# Designing a minibinder for SdhE

The target is FAD assembly factor SdhE from Piscirickettsiaceae.

Target sequence: MTVESEQQLLQWKRLQFNCRRGNAEVEYLLSSYCHHLNPQNPHHRDQMDDLEALLSESDQTLFEWLLQSDTAESPGLIKIPDAFKPLIQAIRCFNRNMTT

Starting binder: NEEFEELEEEGLSPAERIIVRILRKGEFTREEAEEIYEALKEHHPEIFEEYKDELEYMLEIFDKGEVDEEFMRKMRKQFRDILRLLRREQ

Folding the sequences together gives this model.
Amino acid sequence: MTVESEQQLLQWKRLQFNCRRGNAEVEYLLSSYCHHLNPQNPHHRDQMDDLEALLSESDQTLFEWLLQSDTAESPGLIKIPDAFKPLIQAIRCFNRNMTT
Amino acid sequence: NEEFEELEEEGLSPAERIIVRILRKGEFTREEAEEIYEALKEHHPEIFEEYKDELEYMLEIFDKGEVDEEFMRKMRKQFRDILRLLRREQ
């Protein structure tokens, strides 16, 4: 195993670790999406990096973005940065098509 | 206060006893983490499969000497969640 491959696998495990959240539905959405990523697939590197950036956000922010952003703009909700919008949509759509 | 502080060791499984002890003292060793790993693998396979990657990451962080307070805080939260799952199996 190369040094780069070890770093990608460690990153993927770190992502799984950081998907554990205080809200069970947020945790489920994040973990399910992360689990489909393959750390040895170079086409998934950008997605893993993007997810890691998203996971630096607080539980409350992720709750609002993942669970409450379907509604029209409600006062007091934290706005989704444009950079995260494609990822948020991907996580929600991925989980809409899964059964567990 | 936390749910684990009210539990008596009577009636606790081996995995529950280790986790309760760890949560009460607020810190844990690699050996204790490995004991939880093995107890879950042997006696609670569905919970083990759900947390396997996180438990392996935990062991790797210990081996690398990269344990800090943020990591410990996140692990204590995950042990609390595992404890809740273990209590529901009863």
């Amino acid at each position: 195993m190369t040094v780069e491959s070890e770093q990608q696998l460690l990153q993927w495990k770190r992502l799984q670790f950081n998907c554990r959240r205080g809200n069970a539905e947020v945790e489920y959405l994040l973990s399910s999406y992360c689990h489909h990523l393959n750390p040895q697939n170079p086409h998934h590197r950008d997605q893993m990096d993007d997810l890691e950036a998203l996971l630096s956000e607080s539980d409350q922010t992720l709750f609002e973005w993942l669970l409450q952003s379907d509604t029209a703009e409600s006062p007091g909700l934290i706005k989704i940065p444009d950079a995260f919008k494609p990822l948020i949509q991907a996580i929600r759509c991925f989980n809409r098509n899964m059964t567990t | 206060n936390e749910e684990f502080e009210e539990l008596e060791e009577e009636g606790l499984s081996p995995a529950e006893r280790i986790i309760v002890r760890i949560l009460r003292k607020g810190e844990f060793t690699r050996e204790e983490a490995e004991e939880i790993y093995e107890a879950l693998k042997e006696h609670h396979p569905e919970i083990f499969e759900e947390y396997k990657d996180e438990l392996e990451y935990m062991l790797e962080i210990f081996d690398k000497g990269e344990v800090d307070e943020e990591f410990m805080r996140k692990m204590r939260k995950q042990f609390r969640d595992i404890l809740r799952l273990l209590r529901r199996e009863q």

All structures and mutation effects here come from computer predictions, not measurements.

## Around the target's Phe17

Q: In the first template, the starting binder, Glu54 rests against the target's Gln16, Phe17 and Arg20, forming a salt bridge with Arg20. Binder Gln78 touches Phe17 and Arg20 and hydrogen-bonds to the Phe17 backbone. Is it true that p.Glu54Tyr with p.Gln78Ser would leave binding unaffected?

A: No, predicted binding drops sharply, and no reliable complex emerges. Tyrosine gives up the charge and serine shortens the reach, so either could be responsible.

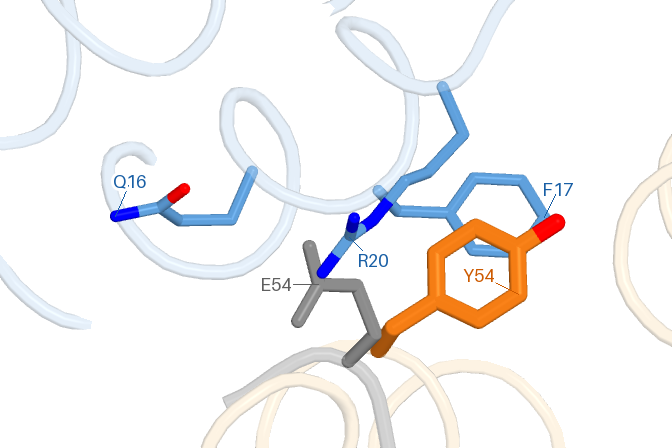
Mutation p.Glu54Tyr near Gln16, Phe17 and Arg20, with the old side chain gray, the new one orange and target residues blue. Only one of the repeated predictions is pictured each time, with dashes for its possible hydrogen bonds; the text counts only contacts that most of the models share.

Q: Binder Lys77 lies against the target's Arg21 and hydrogen-bonds to its backbone. Should I expect p.Lys77Arg with p.Gln78Asn to boost binding?

A: No, expect a steep decline, with the binder's placement uncertain. Both mutations preserve chemical character, suggesting that geometry matters here.

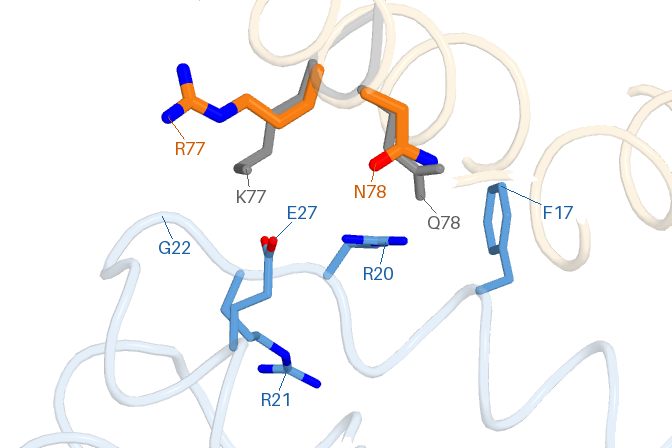
Mutations p.Lys77Arg and p.Gln78Asn, overlaid on the template's pose near target Phe17, Arg20 and Arg21.

Q: Binder Lys64 only grazes the target's Leu10. How would you rate p.Lys64Arg for binding?

A: Harmful, most likely. Arginine makes fuller contact with Leu10, which does not explain the decline.

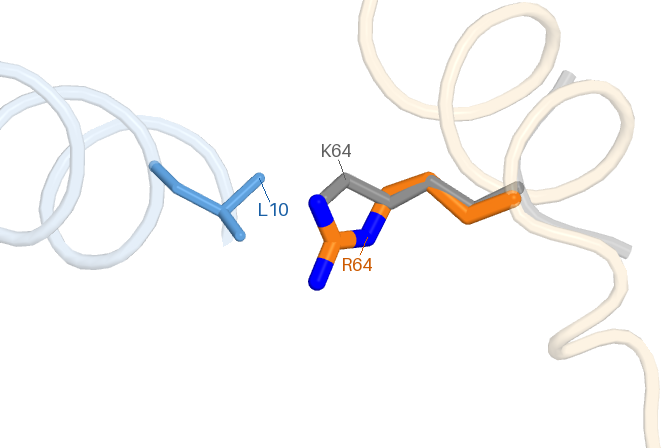
Mutation p.Lys64Arg beside target Leu10.

Q: Binder Gln78 bonds to the target's Phe17 backbone. What is the predicted consequence of p.Gln78Asn alone?

A: Greatly reduced binding, with no dependable pose. Asparagine is one carbon shorter and may struggle to reach that backbone in this template.

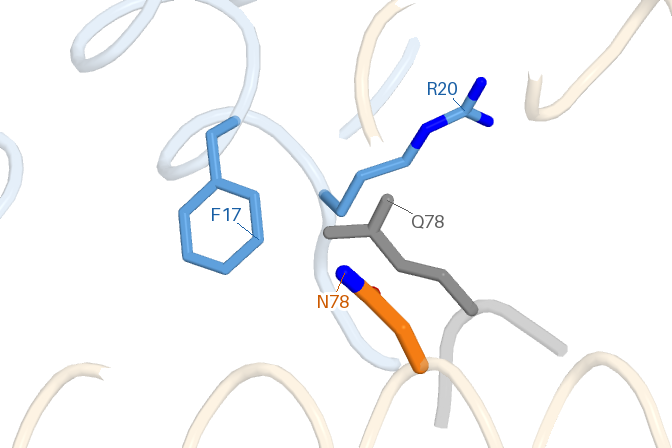
Mutation p.Gln78Asn near target Phe17 and Arg20.

Q: Binder Glu54, in helix 3, pairs with the target's Arg20. Is it true that p.Glu54Pro would leave binding unaffected?

A: No, predicted binding falls steeply and the docking becomes uncertain. Proline removes the salt bridge and constrains the backbone, changes this template apparently cannot absorb unaided.

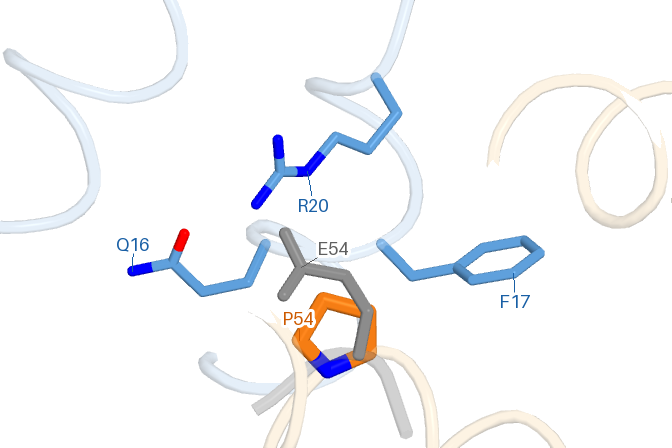
Mutation p.Glu54Pro near target Gln16, Phe17 and Arg20.

## The target's Arg20 loop and its neighbours

Q: Binder Lys77 touches the target's Arg21, while Asp81 sits near the similarly negative target Glu27. Should I expect p.Lys77Arg with p.Asp81Ser to boost binding?

A: No, expect a large decline and no trustworthy pose. Serine should relieve the repulsion, but any benefit is invisible in this pairing.

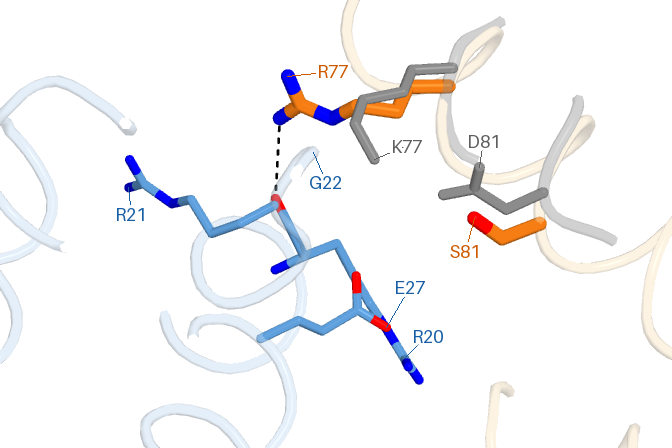
Mutations p.Lys77Arg and p.Asp81Ser near target Arg20, Arg21 and Glu27.

Q: Binder Glu54 spans the target's Gln16, Phe17 and Arg20. How would you rate p.Glu54Asp?

A: Harmful, most likely. Aspartate keeps the Arg20 salt bridge and Phe17 contact but no longer packs against Gln16 or Arg20. Binder Gln78 also loses its bond to the Phe17 backbone, although Asp81 is no longer close to Glu27. Charge alone seems insufficient.

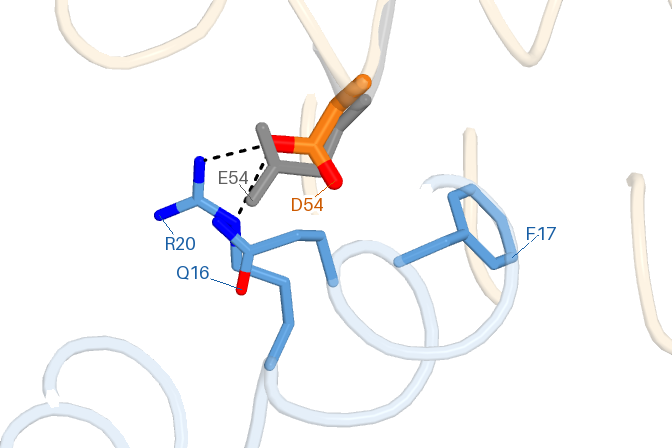
Mutation p.Glu54Asp near target Gln16, Phe17 and Arg20.

Q: Binder Glu60 forms a salt bridge with the target's Lys13. Binder Lys74 leans on Phe17 and hydrogen-bonds to Asn18. What is the predicted consequence of p.Glu60Arg with p.Lys74Leu?

A: Greatly reduced binding, without a credible complex. Arginine could repel Lys13, and leucine's side chain cannot hydrogen-bond; their effects are not separated.

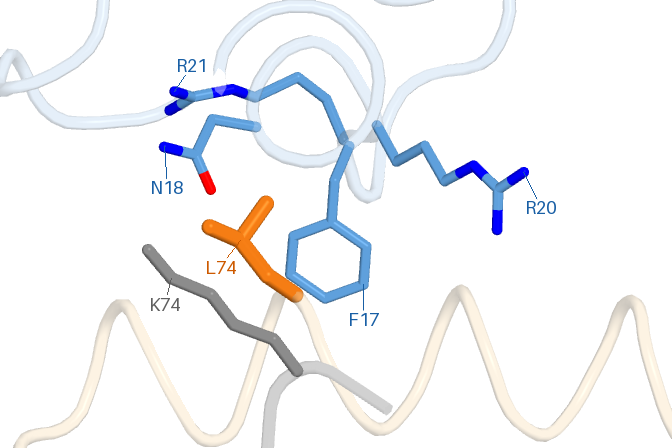
Mutation p.Lys74Leu near target Phe17, Asn18, Arg20 and Arg21.

Q: Binder Lys74 contacts the target's Phe17 and Asn18. Is it true that p.Lys74Glu would leave binding unaffected?

A: No, predicted binding drops sharply, leaving the pose unresolved. Lysine's long hydrocarbon stem and hydrogen-donating tip probably suit these residues in a way glutamate cannot match.

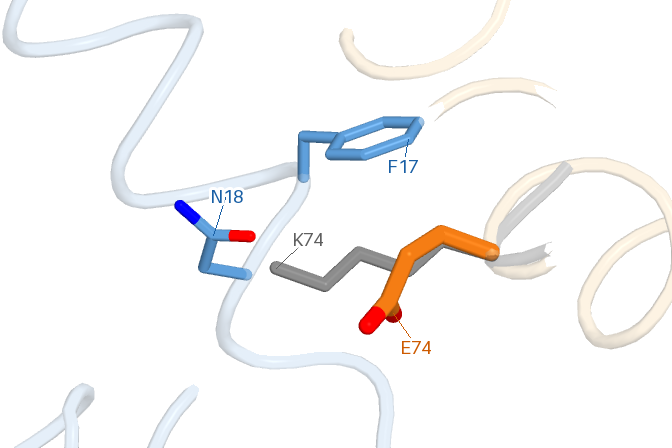
Mutation p.Lys74Glu, overlaid on the template's pose near target Phe17 and Asn18.

Q: Binder Glu54 pairs with the target's Arg20, and Lys64 brushes Leu10. Should I expect p.Glu54Tyr with p.Lys64Glu to boost binding?

A: No, expect a steep decline with no reliable docking. Both Tyr54 variants fare badly, hinting that the ring is too bulky, though neither isolates it.

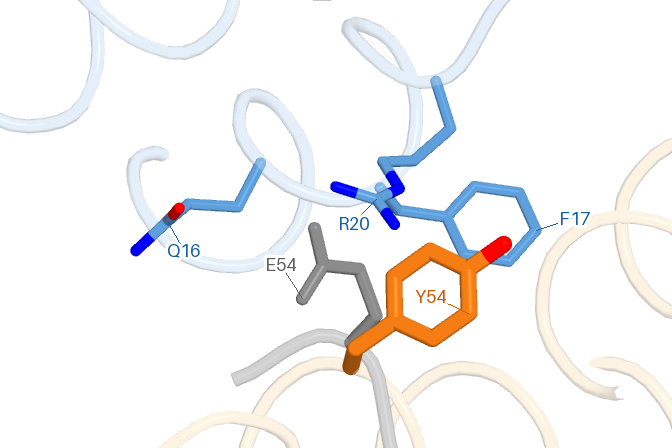
Mutation p.Glu54Tyr near target Gln16, Phe17 and Arg20.

## Binder helices 3 and 4

Q: Binder Glu54 and Gln78 both touch the target's Phe17 and Arg20, while Asp81 lies near Glu27. How would you rate p.Glu54Pro, p.Gln78Asn and p.Asp81Ser together?

A: Beneficial, most likely, and this becomes the template. Pro54 rests against Gln16 and Phe17, Asn78 retains glutamine's contacts, and Ser81 hydrogen-bonds to Glu27. Binder Met58 now reaches Phe17, Lys74 packs against Asn18, and Lys77 trades its Arg21 backbone bond for a salt bridge with target Asp59. The salt bridges from positions 54 and 60 disappear.

Since Pro54 and Asn78 each fare badly alone, the mutations appear interdependent. Smaller side chains and less repulsion may let the helices settle differently.

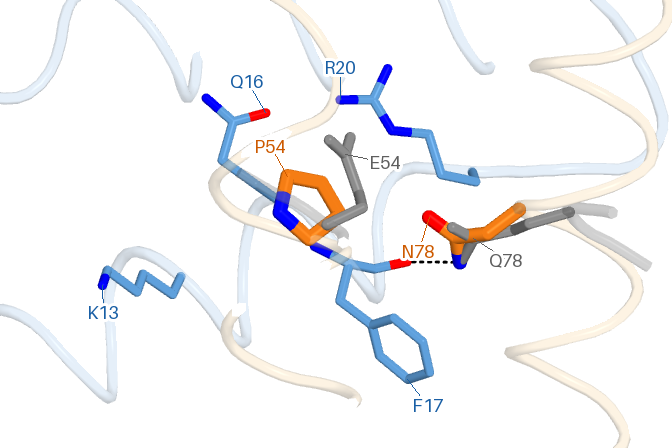
Mutations p.Glu54Pro and p.Gln78Asn near target Lys13, Gln16, Phe17 and Arg20.

Q: Binder Asp53 now touches the target's Trp12 and Lys13, Pro54 meets Gln16 and Phe17, and Glu56 pairs with Lys13. What is the predicted consequence of p.Asp53Glu, p.Pro54Gln and p.Glu56Tyr?

A: Greatly reduced binding, with no settled pose. All three side chains grow, and tyrosine cannot form the salt bridge, so crowding or lost attraction could contribute.

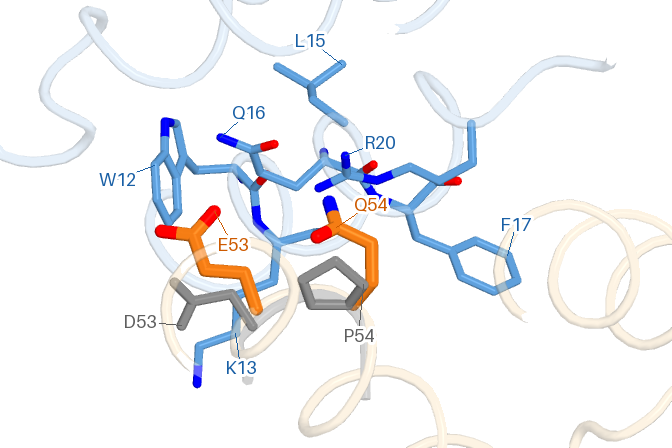
Mutations p.Pro54Gln and p.Asp53Glu, overlaid on the template's pose near target Trp12, Lys13, Gln16 and Phe17.

Q: Binder Lys77 and Arg84 form salt bridges with the target's Asp59 and Glu27, respectively, and Asn78 bonds to the Phe17 backbone. Is it true that p.Lys77Pro, p.Asn78His and p.Arg84Val would leave binding unaffected?

A: No, predicted binding plunges and the placement is uncertain. Neither salt bridge can survive, proline may distort helix 4, and histidine may fit poorly.

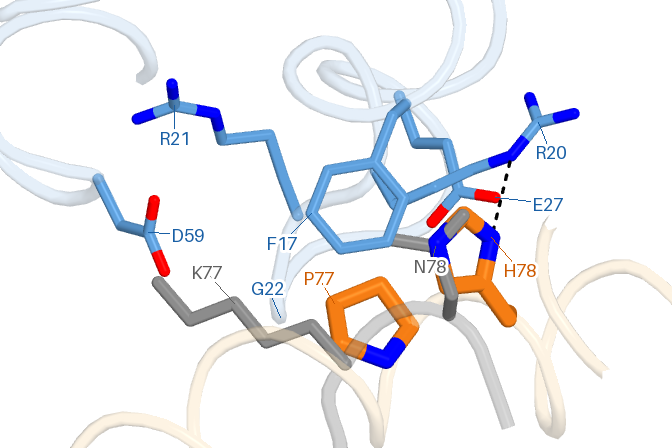
Mutations p.Asn78His and p.Lys77Pro near target Phe17, Arg20, Arg21 and Asp59.

## The rim of the interface

Q: Binder Lys64 still only skims the target's Leu10. Should I expect p.Lys64Arg to boost binding in this template?

A: Yes, a boost is likely, and the mutation is kept. Arginine also just grazes Leu10, so contacts offer no explanation. Its opposite result in trial 3 suggests dependence on the surrounding sequence.

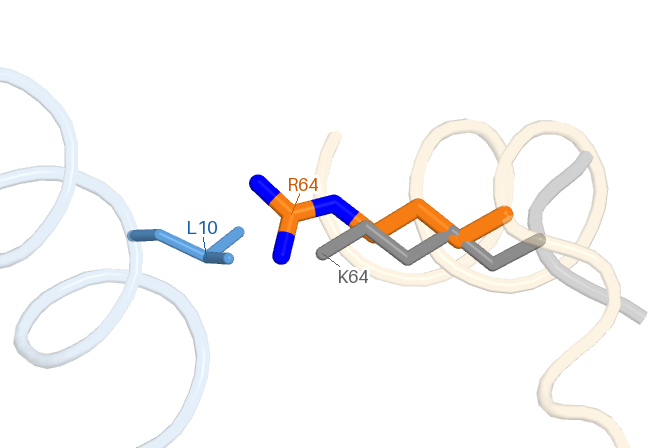
Mutation p.Lys64Arg beside target Leu10.

Q: Binder Glu50 pairs with the target's Arg20, Met58 touches Phe17, and Arg64 brushes Leu10. How would you rate p.Glu50Ala, p.Met58Ser and p.Arg64Lys?

A: Very harmful, most likely. The binder docks differently: Ala50 meets Arg14 and Phe17, with a backbone hydrogen bond to Arg14, while Ser58 and Lys64 make no lasting contact. Losing both a salt bridge and hydrophobic packing may destabilise the previous arrangement.

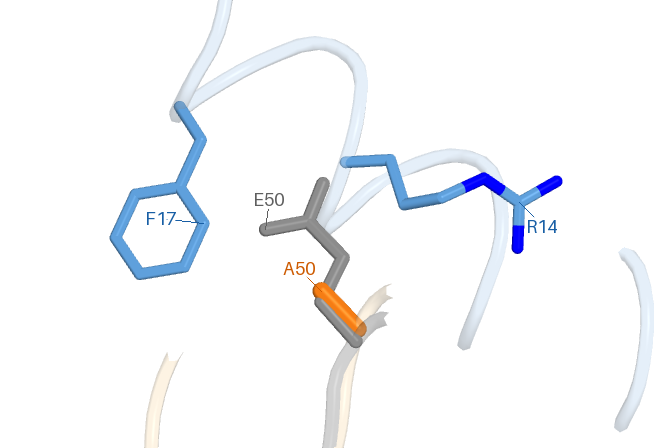
Mutation p.Glu50Ala near target Arg14 and Phe17, with the old binder overlaid on the new pose.

Q: Binder Lys25, in helix 1, has no consistent target contact, while Asp53 touches the target's Trp12 and Lys13. What is the predicted consequence of p.Lys25Arg with p.Asp53Gly?

A: Enhanced binding, and both mutations enter the template. Arg25 remains out of contact, Gly53 only brushes Lys13, and binder Glu56 now packs against Lys13. Removing aspartate's side chain may make room, but neither mutation is tested alone.

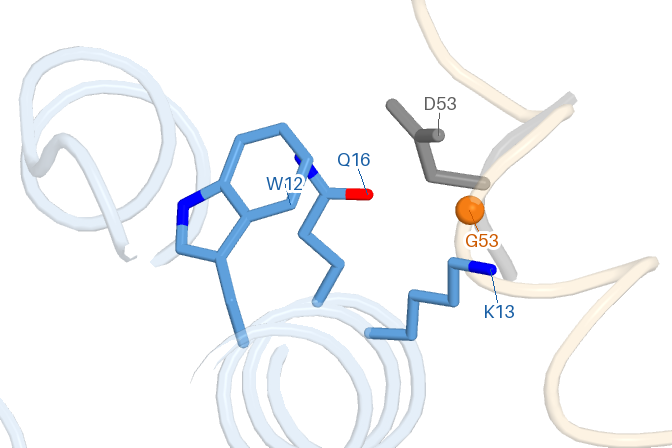
Mutation p.Asp53Gly near target Trp12, Lys13 and Gln16.

## The target's charged side chains

Q: Binder Lys77 pairs with the target's Asp59. Is it true that p.Lys77Arg would leave binding unaffected?

A: Yes, predicted binding is essentially unaffected, and the template keeps lysine. Arginine preserves the salt bridge and hydrogen-bonds to the Arg20 backbone, but approaches the positive Arg21. These effects may cancel.

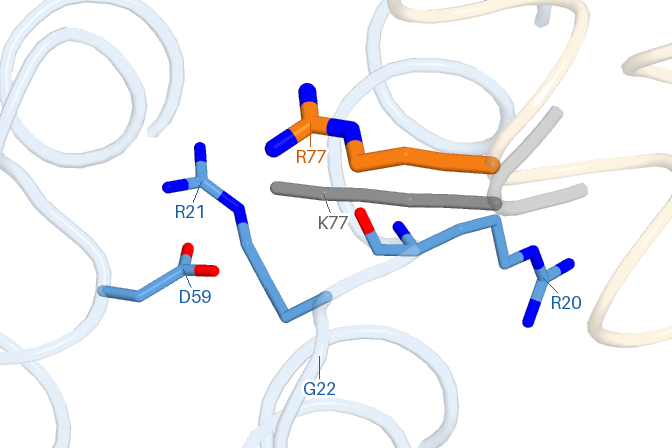
Mutation p.Lys77Arg near target Arg20, Arg21 and Asp59.

Q: Binder Glu56 pairs with the target's Lys13, Tyr57 covers Leu10, Lys13, Arg14 and Phe17, and Phe71 touches Phe17. Should I expect p.Glu56Arg, p.Tyr57Arg and p.Phe71Met to boost binding?

A: No, expect a large decline and no convincing complex. Added positive charge near Lys13 and Arg14, or the loss of aromatic packing, could explain it.

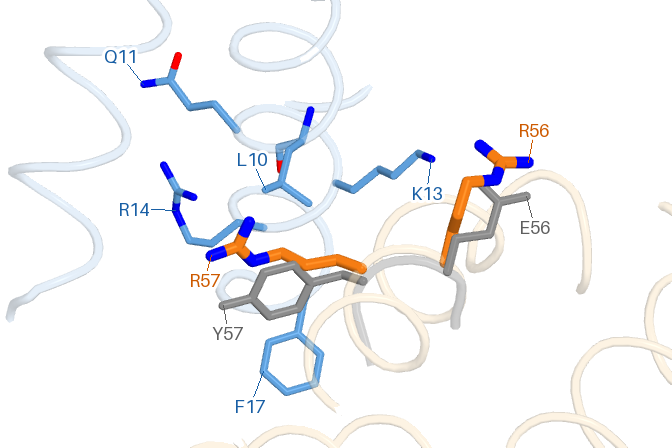
Mutations p.Tyr57Arg and p.Glu56Arg, overlaid on the template's pose near target Leu10, Lys13, Arg14 and Phe17.

Q: The target's Glu27 accepts a hydrogen bond from binder Ser81 and forms a salt bridge with Arg84. How would you rate p.Ser81Glu with p.Arg84Trp?

A: Very harmful, most likely, with no dependable pose. Together they probably turn attraction to Glu27 into repulsion.

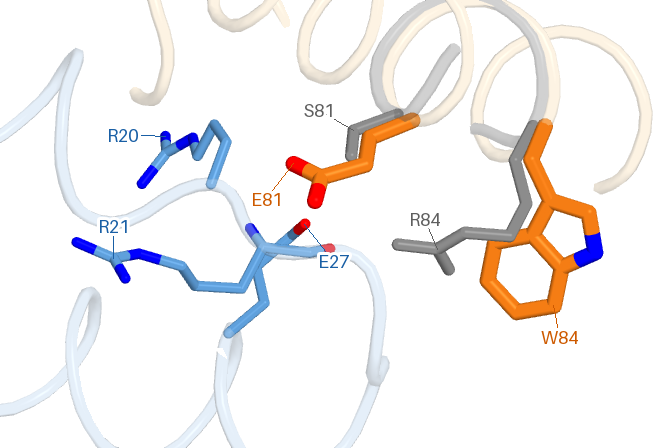
Mutations p.Ser81Glu and p.Arg84Trp, overlaid on the template's pose near target Arg20, Arg21 and Glu27.

## What SdhE wants from a binder

The best design comes from trial 16 and carries p.Lys25Arg, p.Asp53Gly, p.Glu54Pro, p.Lys64Arg, p.Gln78Asn and p.Asp81Ser. It is predicted to bind far better than the starting binder, with a confidently modelled interface.

Final binder: NEEFEELEEEGLSPAERIIVRILRRGEFTREEAEEIYEALKEHHPEIFEEYKGPLEYMLEIFDRGEVDEEFMRKMRKNFRSILRLLRREQ

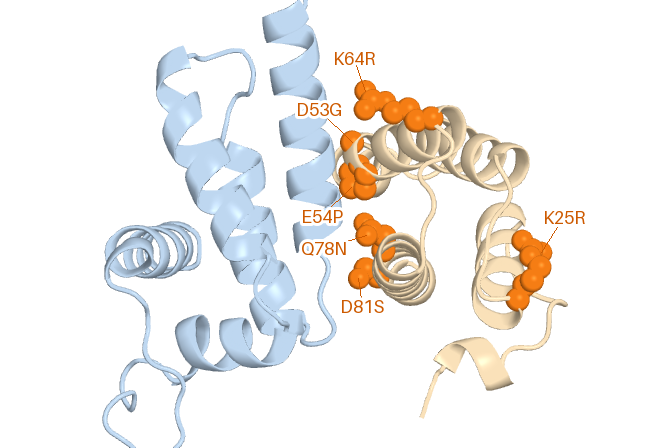
The whole final complex, with the target pale blue, the binder pale orange and changed side chains as orange spheres.

The predictions favor enclosing the target's Phe17 with aromatic and hydrophobic binder residues: Pro54, Tyr57, Met58, Phe71 and Met75. Binder Lys74 adds a long stem and a hydrogen bond to Asn18, while Asn78 bonds to the Phe17 backbone. Pro54 and Asn78 are favored only in combination, alongside Ser81.

Around this core, the predictions favor complementary polar groups. The target's Arg20 takes acidic Glu50 and a hydrogen bond from Tyr51, and its Lys13 takes Glu56. Its Asp59 takes lysine or arginine at binder position 77, and its Glu27 takes small, polar Ser81 and basic Arg84.

The predictions weigh against glutamate at binder position 74. Less directly, since these mutations come in groups, they discourage bulk at 54, lost packing around Phe17, and like charges facing Lys13 or Glu27. A mutation's predicted value can reverse as the template changes.